# Side-chain changes in a minibinder against a Desulfonatronum DUF4375 protein

Target, a DUF4375 domain-containing protein from Desulfonatronum: MNDSGKQPALLNPYAENLYNFALDREDIKWLLQGLPQDGQVDLNTVEYELQLLKIVSTGWAISFYLQEDPLKDQIQEPYWQAMREFSENISQTTSLLIGKDIEYFKILKSRLETYVQAMAALEPDNDPTQAIGPAFAYCCGDRDNPFTTLAGAKLFANTLSSVREYLIKAVGEDEGSCNVTVQ

Starting design, a 69-residue minibinder: QPIGDYKNALEAIKIHKEIVKEVKDLPLDDEELLKKILDKLDERVDDPQLKEAVIDSIAMVSPIIREIQ

Backbone model:
């Protein structure tokens, strides 16, 4: 049995690019600047939840857009392995700085479930992304907050668009064919 | 910015993890500890993009610290 030409999971170039994208914070910083700075919104909570949302949305988009492609698992597995490592590192830093053992990877999985359930609860004809804004606002502490609803919806939509474009262009060019789901 | 232009997140996490291991047992308060982490980052990394990526991985914790304090 020989897979000597196959890359290890952490060296998949598509997963690496998606992992780097998911952890880049420039769009999150930009969204935070557009929010009220006068205490109407808990900016620390929103920043934290936006990062979780971006990671979850990127991972979900890999599964969603590649659901008919054999590459799905080859990209998704190293992506989530990298996010487990990131989460464990943040947990260690948090324990060091404030003495608390927070299991961020469990929180990530819980957020994935929350957002998937929110989308599943919509009527079949509705755009599933309509559920993400309110679910994000709920995770930030107030489901009815219009500022956080909009920020969550914007980040989710932009993340999905970016992942879709990347999978079509980069994976399609390199592999010669790719079964990206069109929506 | 297109996906594929982002870099160094995995390496940044490895560097962050190594620095945390070096400082975790020092008797420092939160501000001294953060400064020590940043000093070790400056000692180890010359690449500005990699340095920024390490700072960003540390910054994930910062909103939690500000909320508690």
């Amino acid at each position: 049995m020989n897979d000597s030409g196959k890359q290890p999971a952490l060296l998949n170039p598509y997963a690496e690019n998606l992992y780097n994208f998911a952890l880049d914070r420039e769009d999150i910083k930009w969204l935070l600047q557009g929010l009220p700075q006068d205490g109407q919104v808990d900016l620390n909570t929103v920043e934290y939840e936006l990062q979780l949302l971006k990671i979850v949305s990127t991972g979900w988009a890999i599964s969603f857009y590649l659901q008919e492609d054999p590459l799905k698992d080859q990209i998704q597995e190293p992506y989530w392995q990298a996010m487990r490592e990131f989460s464990e590192n943040i947990s260690q830093t948090t324990s060091l700085l404030i003495g608390k053992d927070i299991e961020y990877f469990k929180i990530l999985k819980s957020r994935l479930e929350t957002y998937v359930q929110a989308m599943a609860a919509l009527e079949p004809d509705n755009d599933p992304t309509q559920a993400i804004g309110p679910a994000f606002a709920y995770c930030c502490g107030d489901r009815d907050n219009p500022f956080t609803t909009l920020a969550g919806a914007k980040l989710f939509a932009n993340t999905l668009s970016s992942v879709r474009e990347y999978l079509i262009k980069a994976v399609g060019e390199d592999e010669g064919s790719c079964n990206v789901t069109v929506q | 910015q297109p996906i594929g232009d982002y870099k160094n997140a995995l390496e940044a996490i490895k560097i962050h993890k190594e620095i945390v291991k070096e400082v975790k047992d020092l008797p420092l308060d939160d501000e001294e500890l953060l400064k020590k982490i940043l000093d070790k980052l400056d000692e180890r990394v010359d690449d500005p993009q990699l340095k920024e990526a390490v700072i960003d991985s540390i910054a994930m914790v910062s909103p939690i610290i500000r909320e508690i304090q």

The site on the target was mostly helical. It included an aromatic and polar stretch from Glu16 to Lys29, a patch around Asn44, Glu47 and Tyr48, and a helix face running from Glu85 to Ile98. The binder met it with its N-terminal loop and mainly its first and third helices. All structures and binding outcomes here were computed, and none was measured.

## 1. Arg66Asn

Arg66, in the binder's third helix, formed a hydrogen bond to target Asn44 and a salt bridge with Glu47. The verdict on Arg66Asn was reduced predicted binding. The variant could not be placed reliably on the target. Asparagine is short and neutral, so losing the charge pair with Glu47 was a plausible cause.

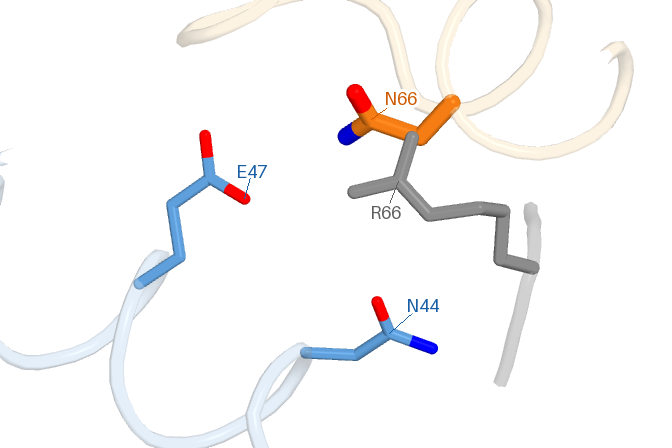
Arg66Asn laid onto the earlier pose near target Asn44 and Glu47, with the old side chain gray, the new one orange and target residues blue. In every panel, a dashed line is a polar contact in that particular model; the discussion ignores those that don't recur across predictions.

## 2. Val20Glu

Val20, in the binder's first helix, only grazed target Thr93 and Leu96. After Val20Glu, the binder was predicted to bind more loosely, and its position became uncertain. A carboxylate was probably hard to accommodate beside this largely nonpolar surface.

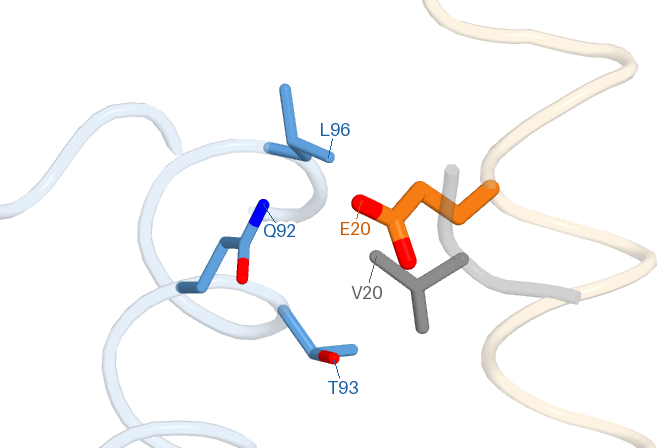
Val20Glu with target Gln92, Thr93 and Leu96.

## 3. His16Lys

His16, also in the first helix, lay against target Asn89 and Thr93 and hydrogen-bonded to the latter. With His16Lys, modelled binding diminished. No dependable pose emerged, perhaps because these neutral neighbours offered little compensation for partly burying a charge.

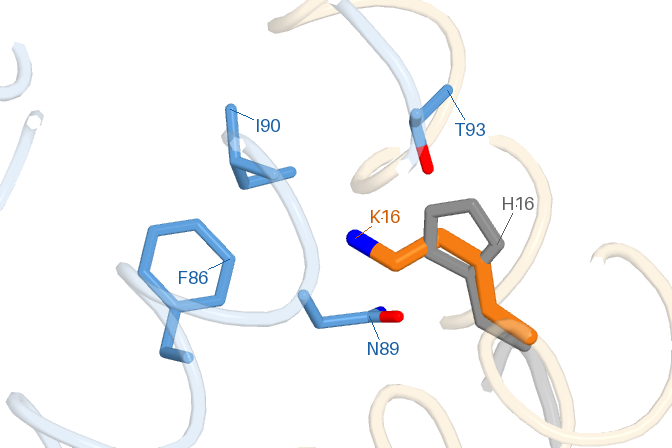
His16Lys laid onto the earlier pose near target Phe86, Asn89, Ile90 and Thr93.

## 4. Asp56Tyr

Asp56, in the third helix, rested on target Arg25 and formed a salt bridge with Lys29. The predicted verdict on Asp56Tyr was essentially unchanged binding, and the change was not kept. Tyrosine still touched Arg25 and added packing and a hydrogen bond with target Gln51, which may have offset the lost salt bridge.

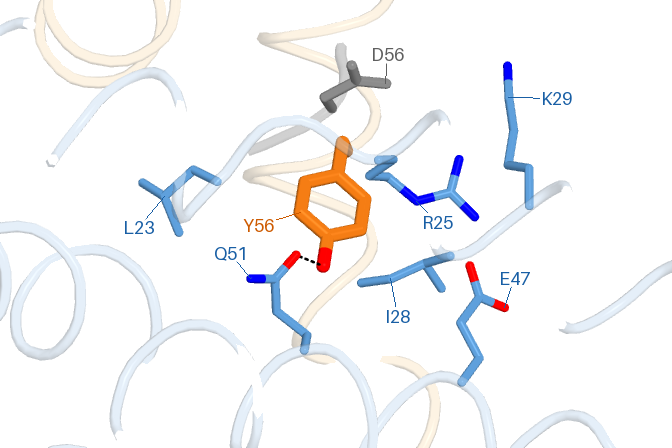
Asp56Tyr with target Arg25, Lys29 and Gln51.

## 5. Met60Ser

Met60 reached from the third helix into a pocket lined by target Tyr48, Gln51, Phe86 and Ile90. After Met60Ser, the binder was expected to hold less tightly, and it had no well-defined placement. Small, polar serine presumably left this mostly hydrophobic pocket unfilled.

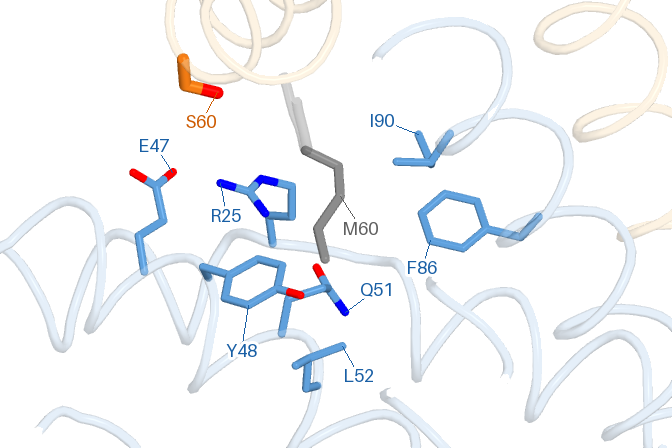
Met60Ser laid onto the earlier pose near target Tyr48, Gln51, Phe86 and Ile90.

## 6. Tyr6Leu

Tyr6, in the N-terminal loop, lay across target Asn20, Phe21 and Asp24, with a backbone hydrogen bond to Asn20. Tyr6Leu weakened predicted binding and left the pose unresolved. Leucine has the same backbone groups, so the starting design may have depended on the ring's broader packing surface.

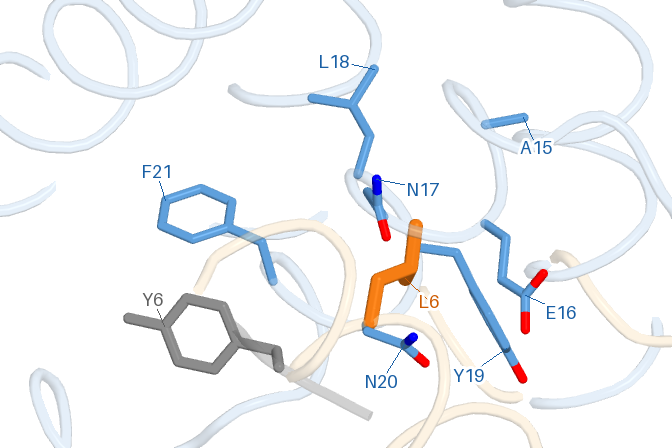
Tyr6Leu laid onto the earlier pose near target Tyr19, Asn20 and Phe21.

## 7. His16Leu

This variant replaced the histidine that touched target Asn89 and hydrogen-bonded to Thr93. The verdict on His16Leu was greatly improved predicted binding, and it became the best design so far.

Leucine packed against Thr93 and the binder shifted. Binder Asp5 gained a backbone hydrogen bond to target Asn20, though it also came near the like-charged Asp24, while binder Ile3 left target Asn17, Leu18 and Phe21. The histidine's hydrogen bond was evidently dispensable. Taken with the lysine result, this suggested that the position favored an uncharged, hydrophobic side chain, although the shift may also have contributed.

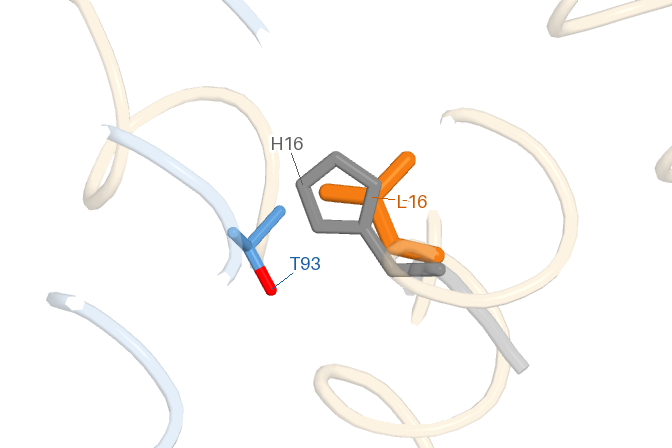
His16Leu beside target Thr93, with the old binder laid onto the new pose.

## 8. Lys21Val and Lys24Leu

In the best design so far, binder Lys21 at the end of the first helix and Lys24 in the following loop both leaned on target Leu96. After Lys21Val and Lys24Leu, the model pointed to looser binding. Leu24 kept its contact, but Val21 scarcely reached Leu96. Lysine's long aliphatic stem may already have served well here, though neither change could be blamed separately.

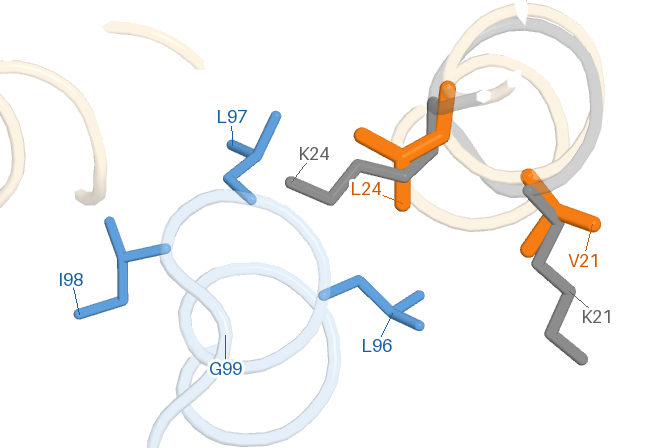
Lys21Val and Lys24Leu with target Leu96, Leu97 and Ile98.

## 9. Lys24His and Met60Ile

Binder Lys24 touched target Leu96, while Met60 now sat against Gln51, Phe86 and Ile90. With Lys24His and Met60Ile together, computed binding diminished. His24 stayed on Leu96. Ile60 kept Ile90 and reached target Tyr104, but lost Gln51 and Phe86. Branching close to the backbone may have suited the pocket poorly, but the histidine could also have been responsible.

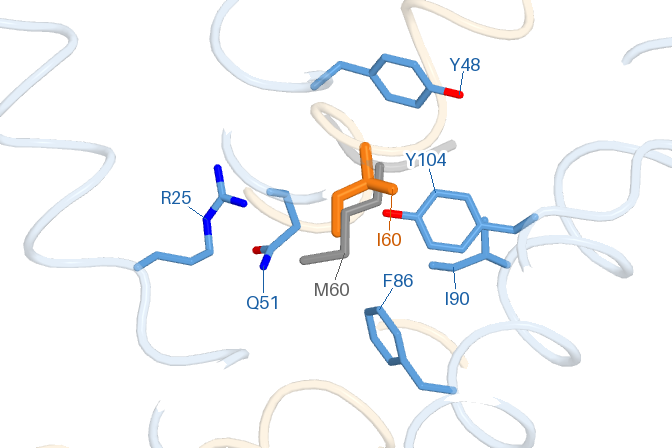
Met60Ile with target Gln51, Phe86, Ile90 and Tyr104.

## 10. Asn8Asp and Met60Leu

Asn8, in the binder's N-terminal loop, had no persistent target contact, and Met60 packed against target Gln51, Phe86 and Ile90. The verdict on Asn8Asp with Met60Leu was a large predicted improvement, and both were carried into the new best design so far.

Leu60 contacted target Arg25, Gln51 and Phe86. The pose moved again, returning binder Ile3 to target Asn17, Leu18 and Phe21 and taking binder Asp5 away from target Asn20 and Asp24. Asp8 lay near target Glu16, a like-charge pairing with no obvious benefit. A better leucine fit was a tempting explanation, but neither change was tested alone.

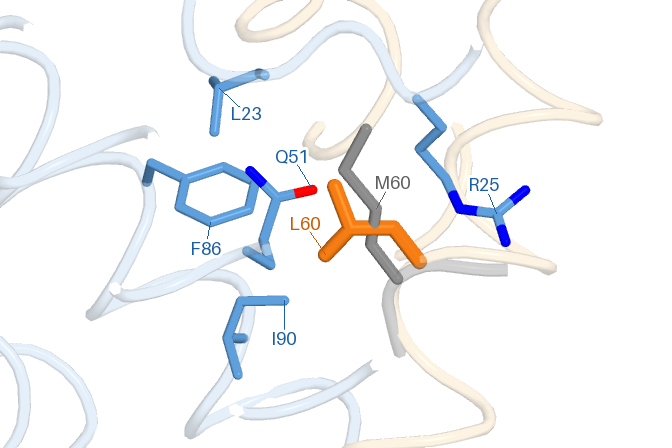
Met60Leu with target Arg25, Gln51, Phe86 and Ile90, with the old binder laid onto the new pose.

## 11. Leu10Arg

Leu10, in the binder's first helix, nestled among target Tyr19, Ala82, Glu85 and Phe86. After Leu10Arg, the binder was predicted to bind about as before, and leucine was retained. Arginine formed salt bridges with target Glu16 and Glu85, apparently an even trade for the hydrophobic packing it gave up.

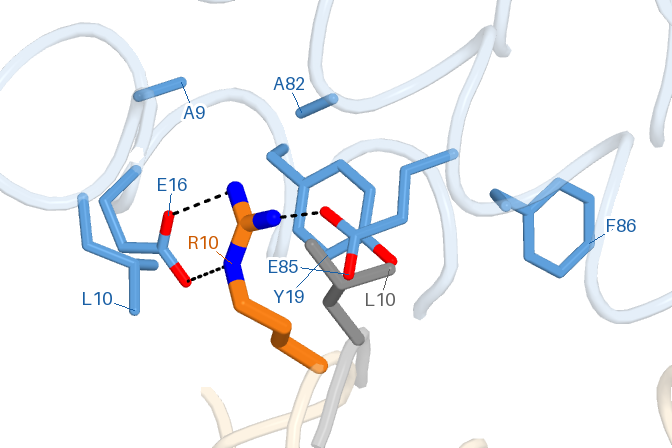
Leu10Arg with target Glu16, Tyr19, Glu85 and Phe86.

## 12. Ile3Phe and Glu67Met

Binder Ile3 was tucked among target Asn17, Leu18, Phe21, Ser162, Val163 and Tyr166. Glu67, in the third helix, hydrogen-bonded to target Asn44 and Thr45 and packed against Thr45 and Tyr48. With Ile3Phe and Glu67Met, predicted binding fell.

In the shifted pose, Phe3 merely brushed target Asn20 and Met67 found no lasting partner. The ring may have been too bulky for its niche, and methionine could not reproduce the carboxylate's hydrogen bonds. Either could have caused the decline.

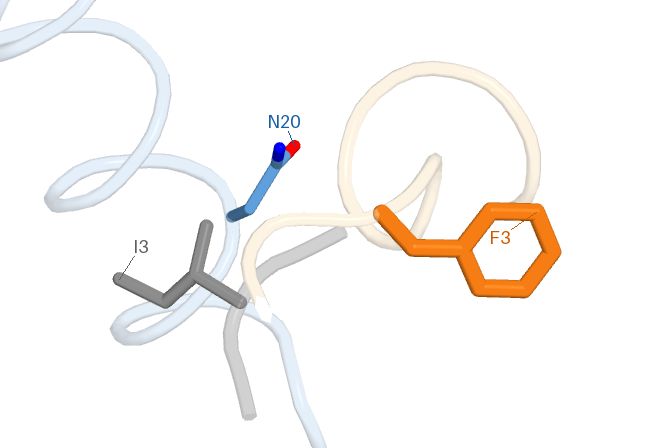
Ile3Phe near target Asn20, with the old binder laid onto the new pose.

## 13. Lys24Tyr

Binder Lys24 still rested on target Leu96. The verdict on Lys24Tyr was reduced binding in the model. Tyrosine kept that contact, but the pose shifted and binder Ile3 again lost target Asn17, Leu18 and Phe21. The local contacts did not explain the decline, although every variant replacing Lys24 had fared worse.

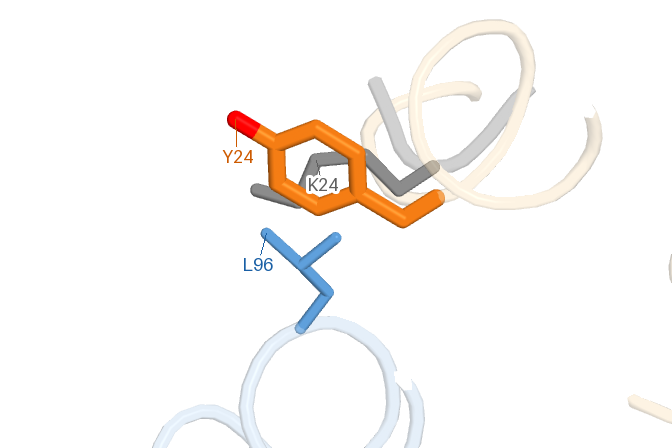
Lys24Tyr beside target Leu96, with the old binder laid onto the new pose.

## 14. Ile13His

Ile13, in the first helix, packed against target Phe86, Asn89 and Ile90. After Ile13His, the binder was expected to bind far more loosely. Histidine held on to Ile90 alone. A flat, polar ring was probably a poor substitute for an aliphatic side chain on this hydrophobic patch.

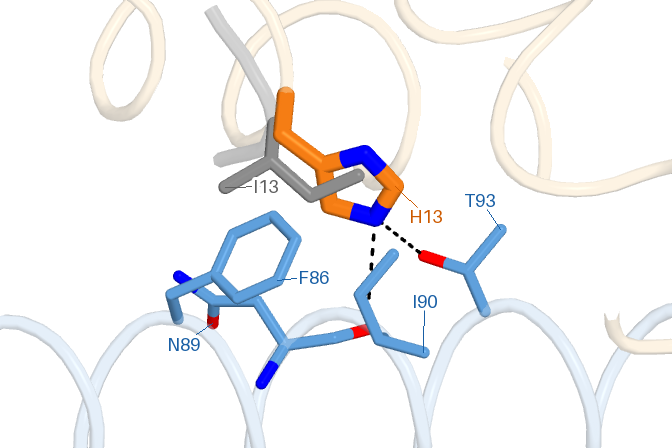
Ile13His with target Phe86, Asn89, Ile90 and Thr93.

## 15. Lys14His

The neighbouring binder residue, Lys14, lay along target Glu85 and formed a salt bridge with it. With Lys14His, computed binding dropped sharply. Histidine hydrogen-bonded to target Glu85 and Asn89, but it is shorter and mostly neutral, so those bonds probably could not replace the charge pair.

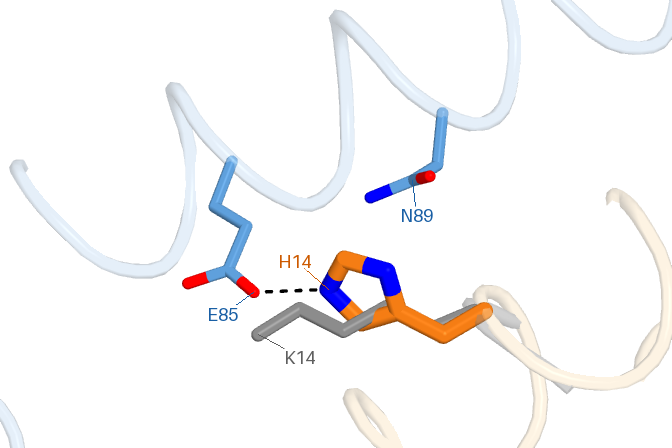
Lys14His with target Glu85 and Asn89.

## 16. Ile64Gly

Ile64, in the third helix, was surrounded by target Tyr48, Ile90, Ile102 and Tyr104. The verdict on Ile64Gly was greatly reduced predicted binding. Glycine made no stable contact, and the binder shifted. Removing the side chain likely left a hydrophobic cavity, and glycine may also have loosened the helix.

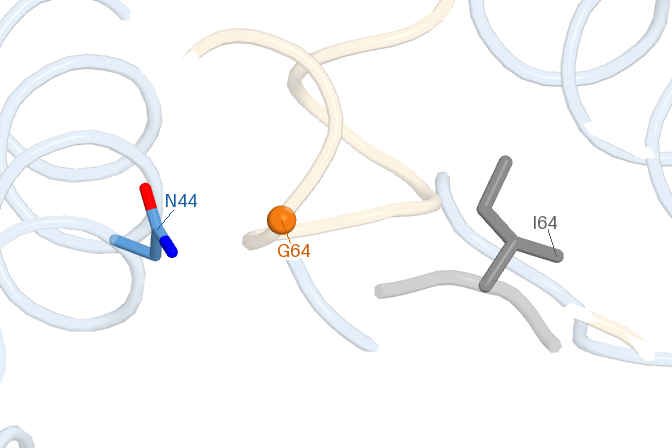
Ile64Gly near target Asn44, with the old binder laid onto the new pose.

## 17. Pro63Val

Pro63, also in the third helix, touched target Glu47 and made a backbone hydrogen bond to Asn44. After Pro63Val, the binder was predicted to bind more tightly, and this became the best design so far.

Valine preserved both interactions and added packing against target Tyr48. Elsewhere, binder Asp56 gained a backbone hydrogen bond to target Arg25, while Ala9 lost one to Asn20. The extra packing may explain the gain, along with restoring the backbone NH that proline lacks within a helix.

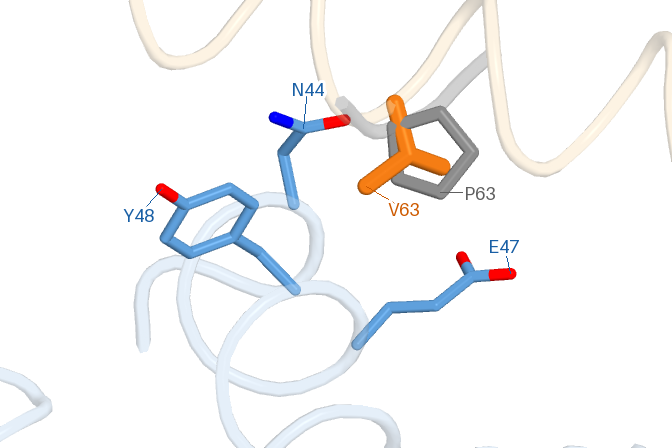
Pro63Val with target Asn44, Glu47 and Tyr48.

## 18. Tyr6Leu

In the best design so far, binder Tyr6 still packed against target Asn20, Phe21 and Asp24. With Tyr6Leu, predicted binding was roughly preserved, and tyrosine was kept. Leucine touched the same residues. The same change had hurt the starting design, so an improved interface elsewhere may have made the ring less important.

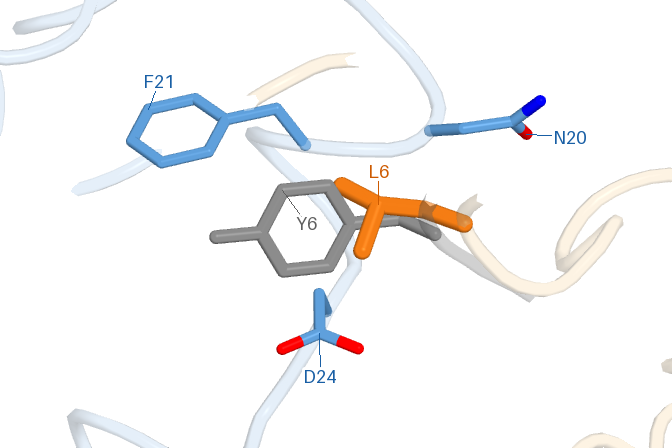
Tyr6Leu with target Asn20, Phe21 and Asp24.

## The final design and what the target wants

The best design overall carried Asn8Asp, His16Leu, Met60Leu and Pro63Val. Its interface was modelled with confidence, and it was predicted to bind far better than the start.

Final sequence: QPIGDYKDALEAIKILKEIVKEVKDLPLDDEELLKKILDKLDERVDDPQLKEAVIDSIALVSVIIREIQ

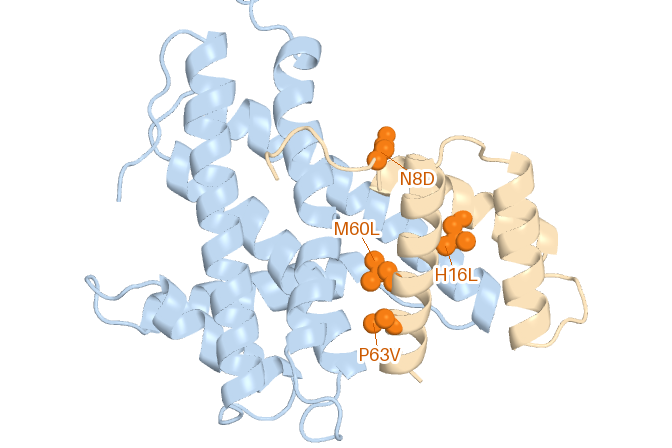
The final complex, with the target pale blue, the binder pale orange and the side chains that differ from the start as orange spheres.

The predictions favored aliphatic side chains at the centre of the interface. In the first helix, these were Ile13 against target Phe86 and Ile90, and Leu16 beside Thr93. In the third, they were Val63 on target Tyr48, Ile64 among Tyr48, Ile90 and Tyr104, and Leu60 against Gln51, Phe86 and Ile90. Leucine at 60, however, was only tested together with Asp8.

Around this core, the predictions favored a positive charge at binder position 14 facing target Glu85, and keeping Lys24 and, from the starting design, Arg66. Ile3 and Glu67 looked worth retaining, though they were only changed as a pair. Positions 10 and 56 each tolerated a different chemistry that brought new contacts, while position 6 accepted leucine only in the improved design.

The changes to avoid, on these predictions, were charges at binder positions 16 and 20, histidine at 13 or 14, and very small residues at 60 or 64. A new hydrogen bond or salt bridge did not improve predicted binding when it displaced good packing or an existing charge pair.